# Changing a minibinder against a Campylobacterales MnmC family methyltransferase

Target sequence: MEVFIGDARAYIKNFEKNFFDIVFQDAFSSDVNKELWTKEYFEDIYKICKEDSILSSYAIATPIRLSLYEAKFYIHETKSTKRKITLATKSVKNDIGKYIDMELKKQRNQDAKALYDK

Starting binder: RIVDIGGSNKQLEELLRRVLELEQEFGGPNVLIIFPPPEDEVVDIDEVIRTMREVIRLYQEQQ

Backbone model:
Amino acid sequence: MEVFIGDARAYIKNFEKNFFDIVFQDAFSSDVNKELWTKEYFEDIYKICKEDSILSSYAIATPIRLSLYEAKFYIHETKSTKRKITLATKSVKNDIGKYIDMELKKQRNQDAKALYDK
Amino acid sequence: RIVDIGGSNKQLEELLRRVLELEQEFGGPNVLIIFPPPEDEVVDIDEVIRTMREVIRLYQEQQ
Repeated sequence: MEVFIGDARAYIKNFEKNFFDIVFQDAFSSDVNKELWTKEYFEDIYKICKEDSILSSYAIATPIRLSLYEAKFYIHETKSTKRKITLATKSVKNDIGKYIDMELKKQRNQDAKALYDK
Repeated sequence: RIVDIGGSNKQLEELLRRVLELEQEFGGPNVLIIFPPPEDEVVDIDEVIRTMREVIRLYQEQQ
């Protein structure tokens, strides 16, 4: 386990592809640290995750789930934790939680948008 | 692996201690942790650790 204090976006670029088994993405809210919740950030996270990895986040807001989805993660919601959280994976994993159809969510909420670096 | 984005506080120090203990129990997976909460936010550390244990368990069941 490594501990880093500083800019996580720069730090994660130091890892080789397919390195992490589990990511806990529990940074400050997107209102405080938007740059850690954008599509472009999650694309970099995606690259360093193994194919069977699980990303976990307390964040359940639609814009954040859209950022993960646009970075190619499949979005799930836990069933087995006291508080529902987001689980994101590189393939659909019906055993870890309820799969969320993000295309349907976009159709039902056309004003919702992912977060972007710009 | 634990990243402090918003600076140090006493809750972060306790969380780091608890996470290091958790790592000693499991020891296998490569884990990235991007945390902390805001300094003025109260965090239920026991619940955070309980959730991490559950996610680790879910991962191990997929192996």

The target is an MnmC family methyltransferase, possibly a single domain of it. The binder's second strand pairs with the target's backbone from Asp21 to Ala27, while its first strand and first helix lie against target Met1 to Val3. Its second helix covers target Ile22 and Phe24 and reaches the loops around Ser80 and Ile96.

All structures, and every shift in binding described here, are computed predictions that no measurement has confirmed.

## 1. p.Ser8Asp/p.Glu13Arg/p.Glu54Leu/p.Tyr59Trp

Binder Ser8 and Glu13 have no stable target contacts. In the second helix, Glu54 hydrogen-bonds to target Ser80, and Tyr59 hydrogen-bonds to target Asp21 and packs against Ile22, Asp52 and Ile54.

The modelled interface improves, making this the working design. Trp59 covers target Asp21, Ile22 and Ile54 without the hydrogen bond, Leu54 only grazes the target, and the first strand gains backbone pairing. The larger ring may suit the isoleucines, but no change is tested alone.

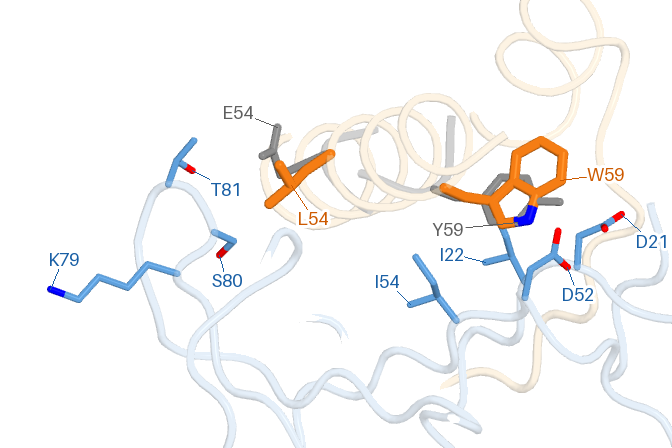
Changes p.Tyr59Trp and p.Glu54Leu near target Asp21, Ile22, Ile54 and Ser80, with old side chains gray, new ones orange and target residues blue. Only one of the repeated predictions is pictured each time, with dashes for its possible hydrogen bonds; the text follows the consensus of the predictions, so the two can differ.

## 2. p.Glu23Phe/p.Glu39Arg

In the binder's first helix, Glu23 packs on target Met1 and hydrogen-bonds to its backbone. Loop residue Glu39 has no lasting contact.

The modelled interface holds level, and the working design stays. Phe23 still touches target Met1, now joined by binder Leu20, while Arg39 remains free. Added nonpolar contact may offset the loss of the hydrogen bond and some first-strand pairing.

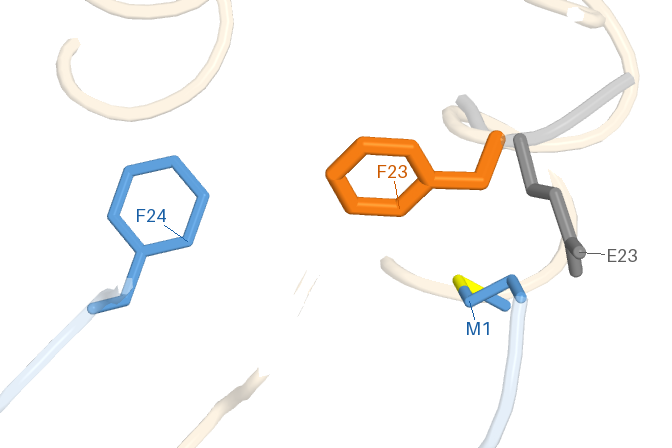
Change p.Glu23Phe with target Met1 and Phe24.

## 3. p.Arg50Glu

Binder Arg50, in the second helix, hydrogen-bonds to target Thr81 and sits near the similarly charged Lys82.

Reversing the charge leaves the modelled interface about the same, so the change is dropped. Glu50 hardly reaches the target, although binder Glu47 gains a salt bridge to target Arg83. Relief of repulsion may balance the lost contact.

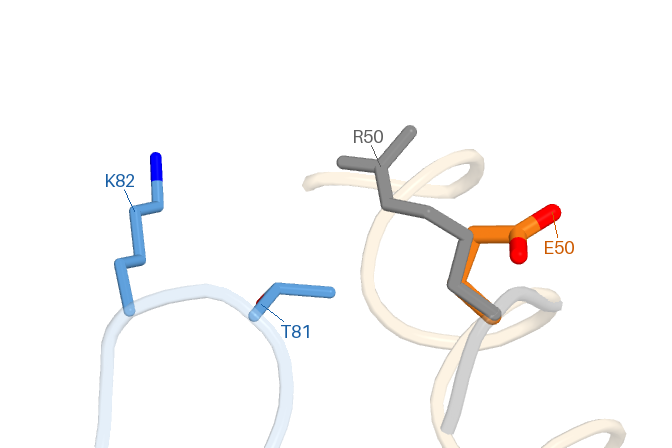
Change p.Arg50Glu beside target Thr81 and Lys82.

## 4. p.Pro38Ala

Pro38, in the loop after the binder's second strand, rests against target Phe28.

The modelled interface is essentially unchanged, and proline stays. Ala38 has no consistent contact, suggesting that this touch on the target's ring contributes little.

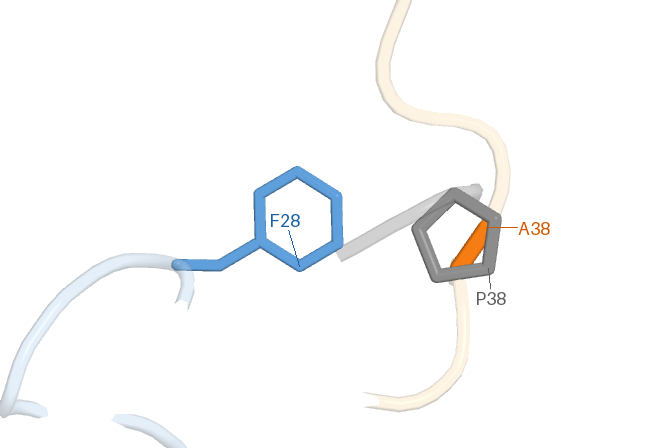
Change p.Pro38Ala near target Phe28.

## 5. p.Met52Glu

Met52 extends from the binder's second helix onto target Phe24.

The modelled interface deteriorates sharply, and the change is discarded. Glu52 finds no stable partner, the binder shifts, and first-strand pairing is lost. A carboxylate is probably too costly to bury beside an aromatic ring that methionine covers comfortably.

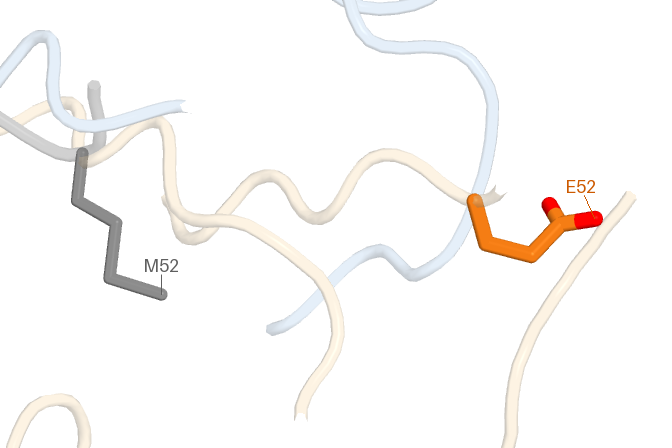
Change p.Met52Glu, with the old binder laid onto the new pose and no target residue close enough to draw.

## 6. p.Gln24Asp/p.Pro36Phe

Binder Gln24, in the first helix, has no regular target contact. Pro36, just past the second strand, touches target Asp26.

With this pair the modelled interface improves, and both changes enter the working design. Phe36 packs against target Ala8, Ala27 and Leu36 and forms a backbone hydrogen bond with Asp26. Unlike proline, it offers a backbone NH as well as a broad nonpolar ring. It is the likelier contributor, since Asp24 stays free, but the changes are not separated and first-strand contacts also rearrange.

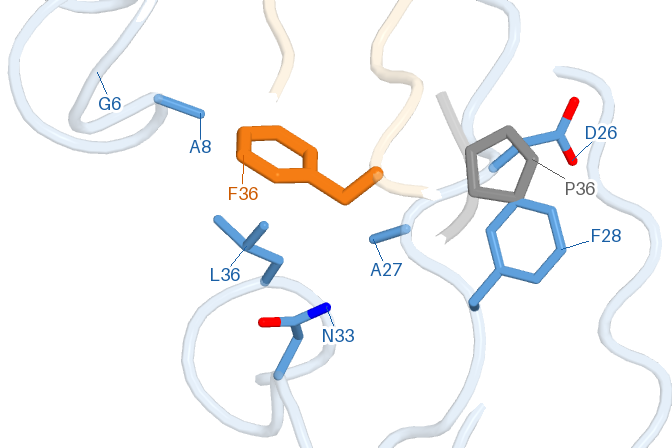
Change p.Pro36Phe among target Ala8, Asp26, Ala27 and Leu36.

## 7. p.Asp4Phe

Asp4, in the binder's first strand, pairs through its backbone with target Glu2 and Phe4.

The modelled interface improves, and this becomes the working design. Binder Phe4 keeps the pairing and adds packing on target Val3, while binder Leu12 and Val31 reach target Ile5 and Ile22, respectively. Phenylalanine favors strands more than aspartate does, so it may steady this edge while covering a nonpolar neighbor.

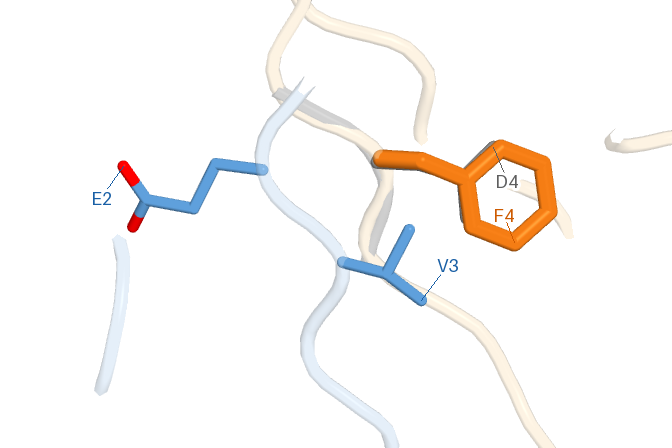
Change p.Asp4Phe beside target Glu2 and Val3.

## 8. p.Leu12Gln/p.Glu47Met

Binder Leu12, in the first helix, touches target Ile5. Glu47, in the second, lies against target Lys82 and hydrogen-bonds through its backbone to Tyr58.

No clear difference appears in the modelled interface, and neither change is kept. Gln12 loses its contact, while Met47 retains the backbone bond and moves onto target Thr81. Both original side chains seem replaceable, unless their effects cancel.

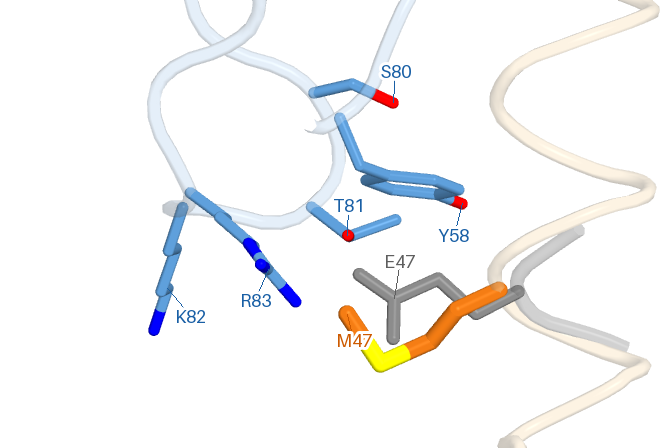
Change p.Glu47Met near target Tyr58, Thr81 and Lys82.

## 9. p.Ile2Val

Binder Ile2, in the first strand, packs on target Met1 and pairs with the backbone of Glu2.

The modelled interface stays comparable, and the working design keeps isoleucine. Val2 preserves both interactions, so the extra carbon appears unnecessary.

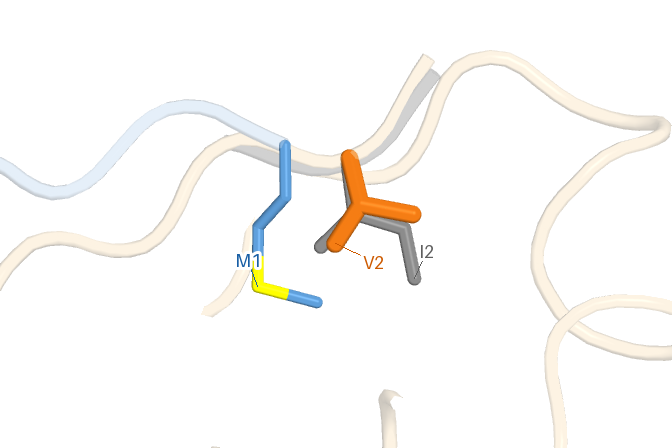
Change p.Ile2Val against target Met1.

## 10. p.Phe35Ser/p.Arg50Met

Phe35 ends the binder's second strand against target Phe28, and binder Arg50 lies near the positive charge of target Lys82.

The result is an equivalent modelled interface, so neither change carries forward. Ser35 only brushes the target, while Met50 packs on target Thr81 and binder Glu41 reaches Phe28. These new contacts may compensate for the missing ring.

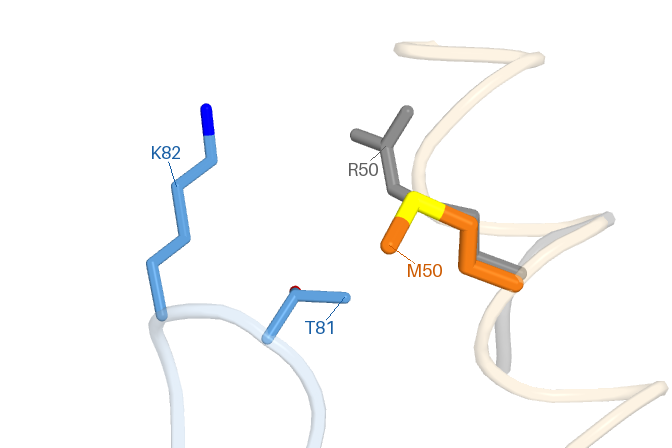
Change p.Arg50Met beside target Thr81 and Lys82.

## 11. p.Ile5Asp/p.Leu20Tyr/p.Asn30Tyr/p.Met52Leu

Binder Ile5, in the first strand, packs against target Phe4, Ala8 and Tyr11. Binder Leu20 touches target Met1, and Met52 touches Phe24. Asn30, in the second strand, lies on target Phe19 and Phe20, hydrogen-bonds to the Phe19 backbone and pairs with Asp21 and Ile22.

Here the modelled interface deteriorates severely, and the set is rejected. Asp5 leaves the aromatic patch, Tyr20 loses contact and Leu52 scarcely reaches its partner. Tyr30 keeps the pairing but not the bond to target Phe19. Binder Val3 also loses its packing. Widespread loss of nonpolar contact is a plausible cause, though no single change can be blamed.

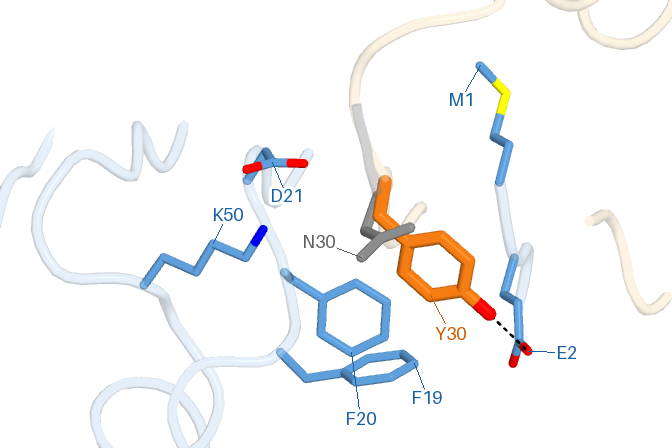
Change p.Asn30Tyr near target Phe19, Phe20 and Asp21.

## 12. p.Leu58Phe

Leu58, late in the binder's second helix, contacts target Ile96.

The modelled interface neither gains nor loses appreciably, and leucine is retained. Phe58 reaches target Leu87 as well as Ile96, but binder Gln63 loses its hydrogen bond to target Asp52. The ring seems to fit without a net benefit.

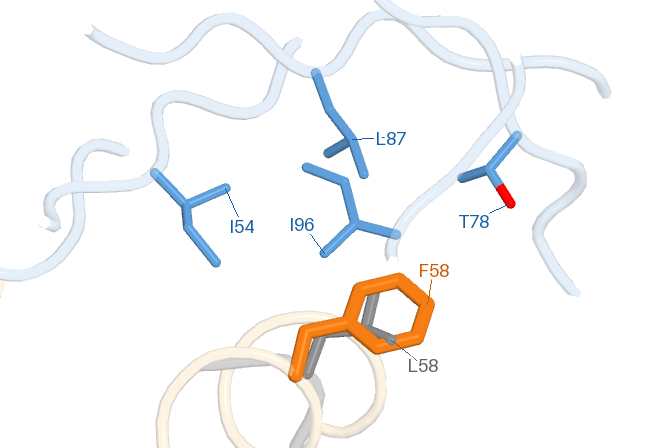
Change p.Leu58Phe near target Leu87 and Ile96.

## 13. p.Ile2Leu/p.Asn30Asp/p.Ile33Val/p.Asp44Ala

Binder Ile2 touches target Met1, Asn30 lies along target Phe19 to Ile22, and Ile33 packs on target Phe24. Binder loop residue Asp44 forms a salt bridge with target Lys82.

Overall the modelled interface is little changed, and the working design stands. Leu2 and Val33 preserve their packing, while Ala44 loses the bridge. Asp30 keeps the backbone pairing and gains a salt bridge to target Lys50, but sits near negatively charged Asp21. The electrostatic gains and losses may cancel.

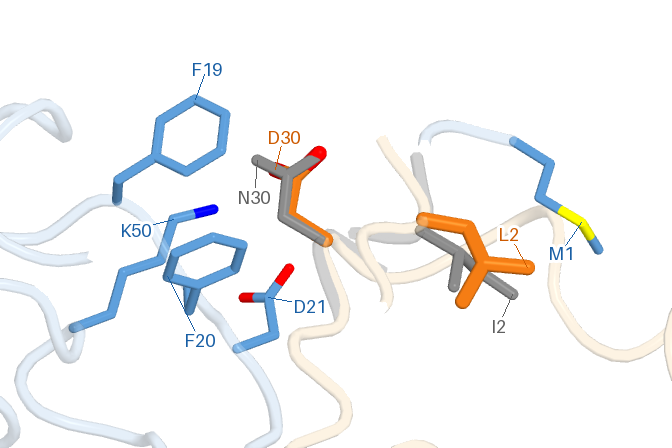
Changes p.Asn30Asp and p.Ile2Leu with target Met1, Phe19, Asp21 and Lys50.

## 14. p.Ile2Arg/p.Gln62Pro

Binder Ile2 packs on target Met1. Gln62, at the end of the second helix, hydrogen-bonds to target Lys93 and touches Ile96.

The modelled interface deteriorates, so both changes are set aside. Arg2 keeps the isoleucine's contacts, but Pro62 merely skims target Asp95, and binder Gln63 loses its bond to target Asp52. Proline may disrupt the helix end, although a cost from arginine cannot be excluded.

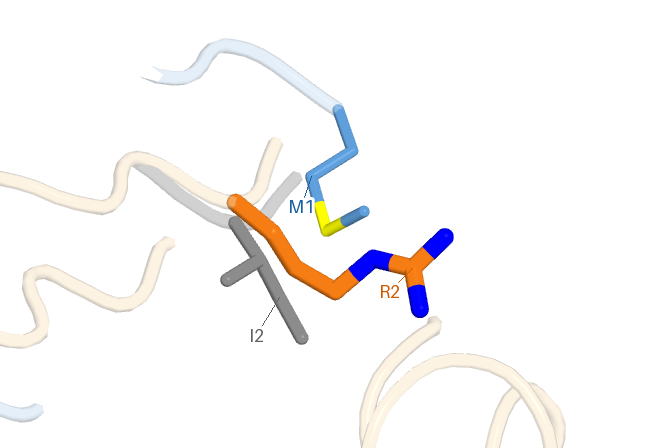
Change p.Ile2Arg beside target Met1.

## 15. p.Val3Ile/p.Gly6Asp/p.Asn30Lys/p.Trp59Tyr

In the binder's first strand, Val3 packs against target Glu2, Phe15 and Phe20, and Gly6 pairs with target Phe4 and Gly6. Binder Asn30 hydrogen-bonds to the target Phe19 backbone, and Trp59 covers target Asp21 and Ile22.

Together these changes make the modelled interface deteriorate, and none is adopted. Ile3 and Asp6 make only glancing contact. Lys30 keeps its pairing but loses the bond to target Phe19, while Tyr59 restores the one to Asp21. Crowding of the first strand could explain the loss, though the effects are not separated.

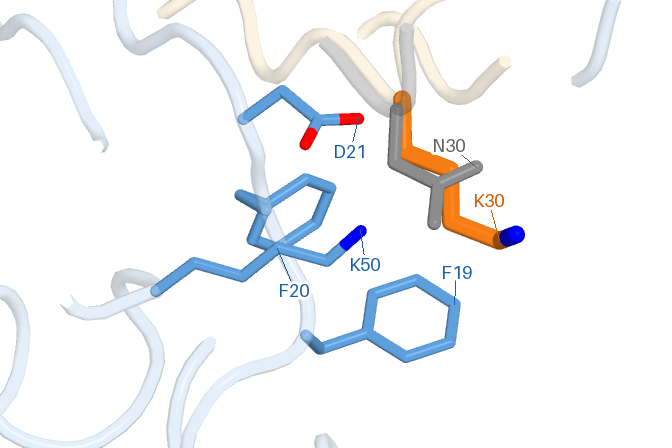
Change p.Asn30Lys near target Phe19, Phe20, Asp21 and Lys50.

## 16. p.Phe4Asp/p.Trp59Tyr

Both changes restore starting residues. Binder Phe4 pairs with the target's edge strand and packs on its Val3, while Trp59 lies on target Asp21 and Ile22.

The modelled interface deteriorates, leaving the working design in place. Asp4 loses its pairing and packing, and Tyr59 again hydrogen-bonds to target Asp21. This fits the benefit of phenylalanine isolated in trial 7, but leaves tryptophan's own contribution unsettled.

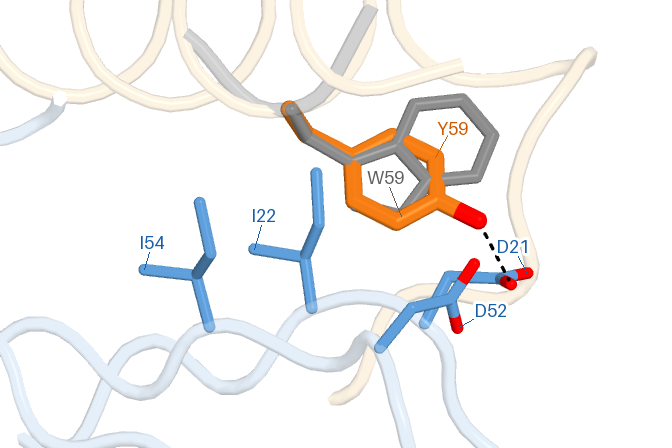
Change p.Trp59Tyr near target Asp21, Ile22, Asp52 and Ile54.

## The best design and what the target favors

The best design comes from trial 7 and carries p.Asp4Phe/p.Ser8Asp/p.Glu13Arg/p.Gln24Asp/p.Pro36Phe/p.Glu54Leu/p.Tyr59Trp. Its modelled interface is confidently predicted and far better than the starting one.

Final sequence: RIVFIGGDNKQLRELLRRVLELEDEFGGPNVLIIFFPPEDEVVDIDEVIRTMRLVIRLWQEQQ

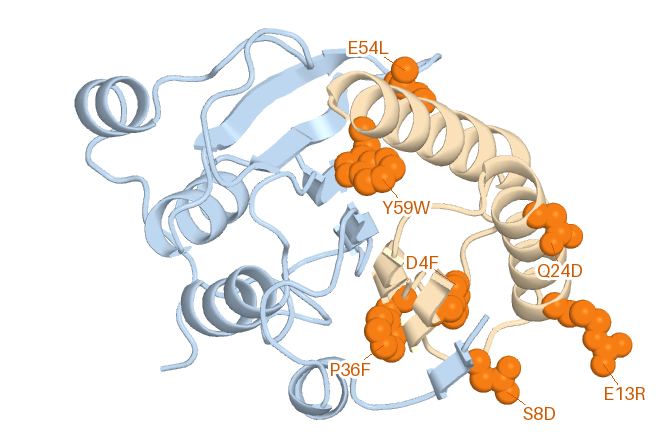
The whole final complex, with the target pale blue, the binder pale orange and side chains that differ from the start as orange spheres.

The predictions favor a binder that pairs with both target stretches, Glu2 to Gly6 and Asp21 to Asp26, and covers the nonpolar surface beside them. Evidence is clearest for binder Phe4 against target Val3 and binder Met52 against target Phe24. Grouped changes also support Phe36 by target Ala8, Ala27 and Leu36, and less firmly Trp59 over target Ile22. They suggest keeping compact Val3, nonpolar Ile5 and small Gly6 in the binder's first strand, and polar Gln62 at the helix end.

Binder positions 2, 38, 50 and 58 tolerate the single changes tried, and altering charges near target Lys82 brings no predicted gain. The models argue against acidic side chains at binder positions 4 and 52 and, more tentatively, against aspartate at 5 or 6 and proline at 62.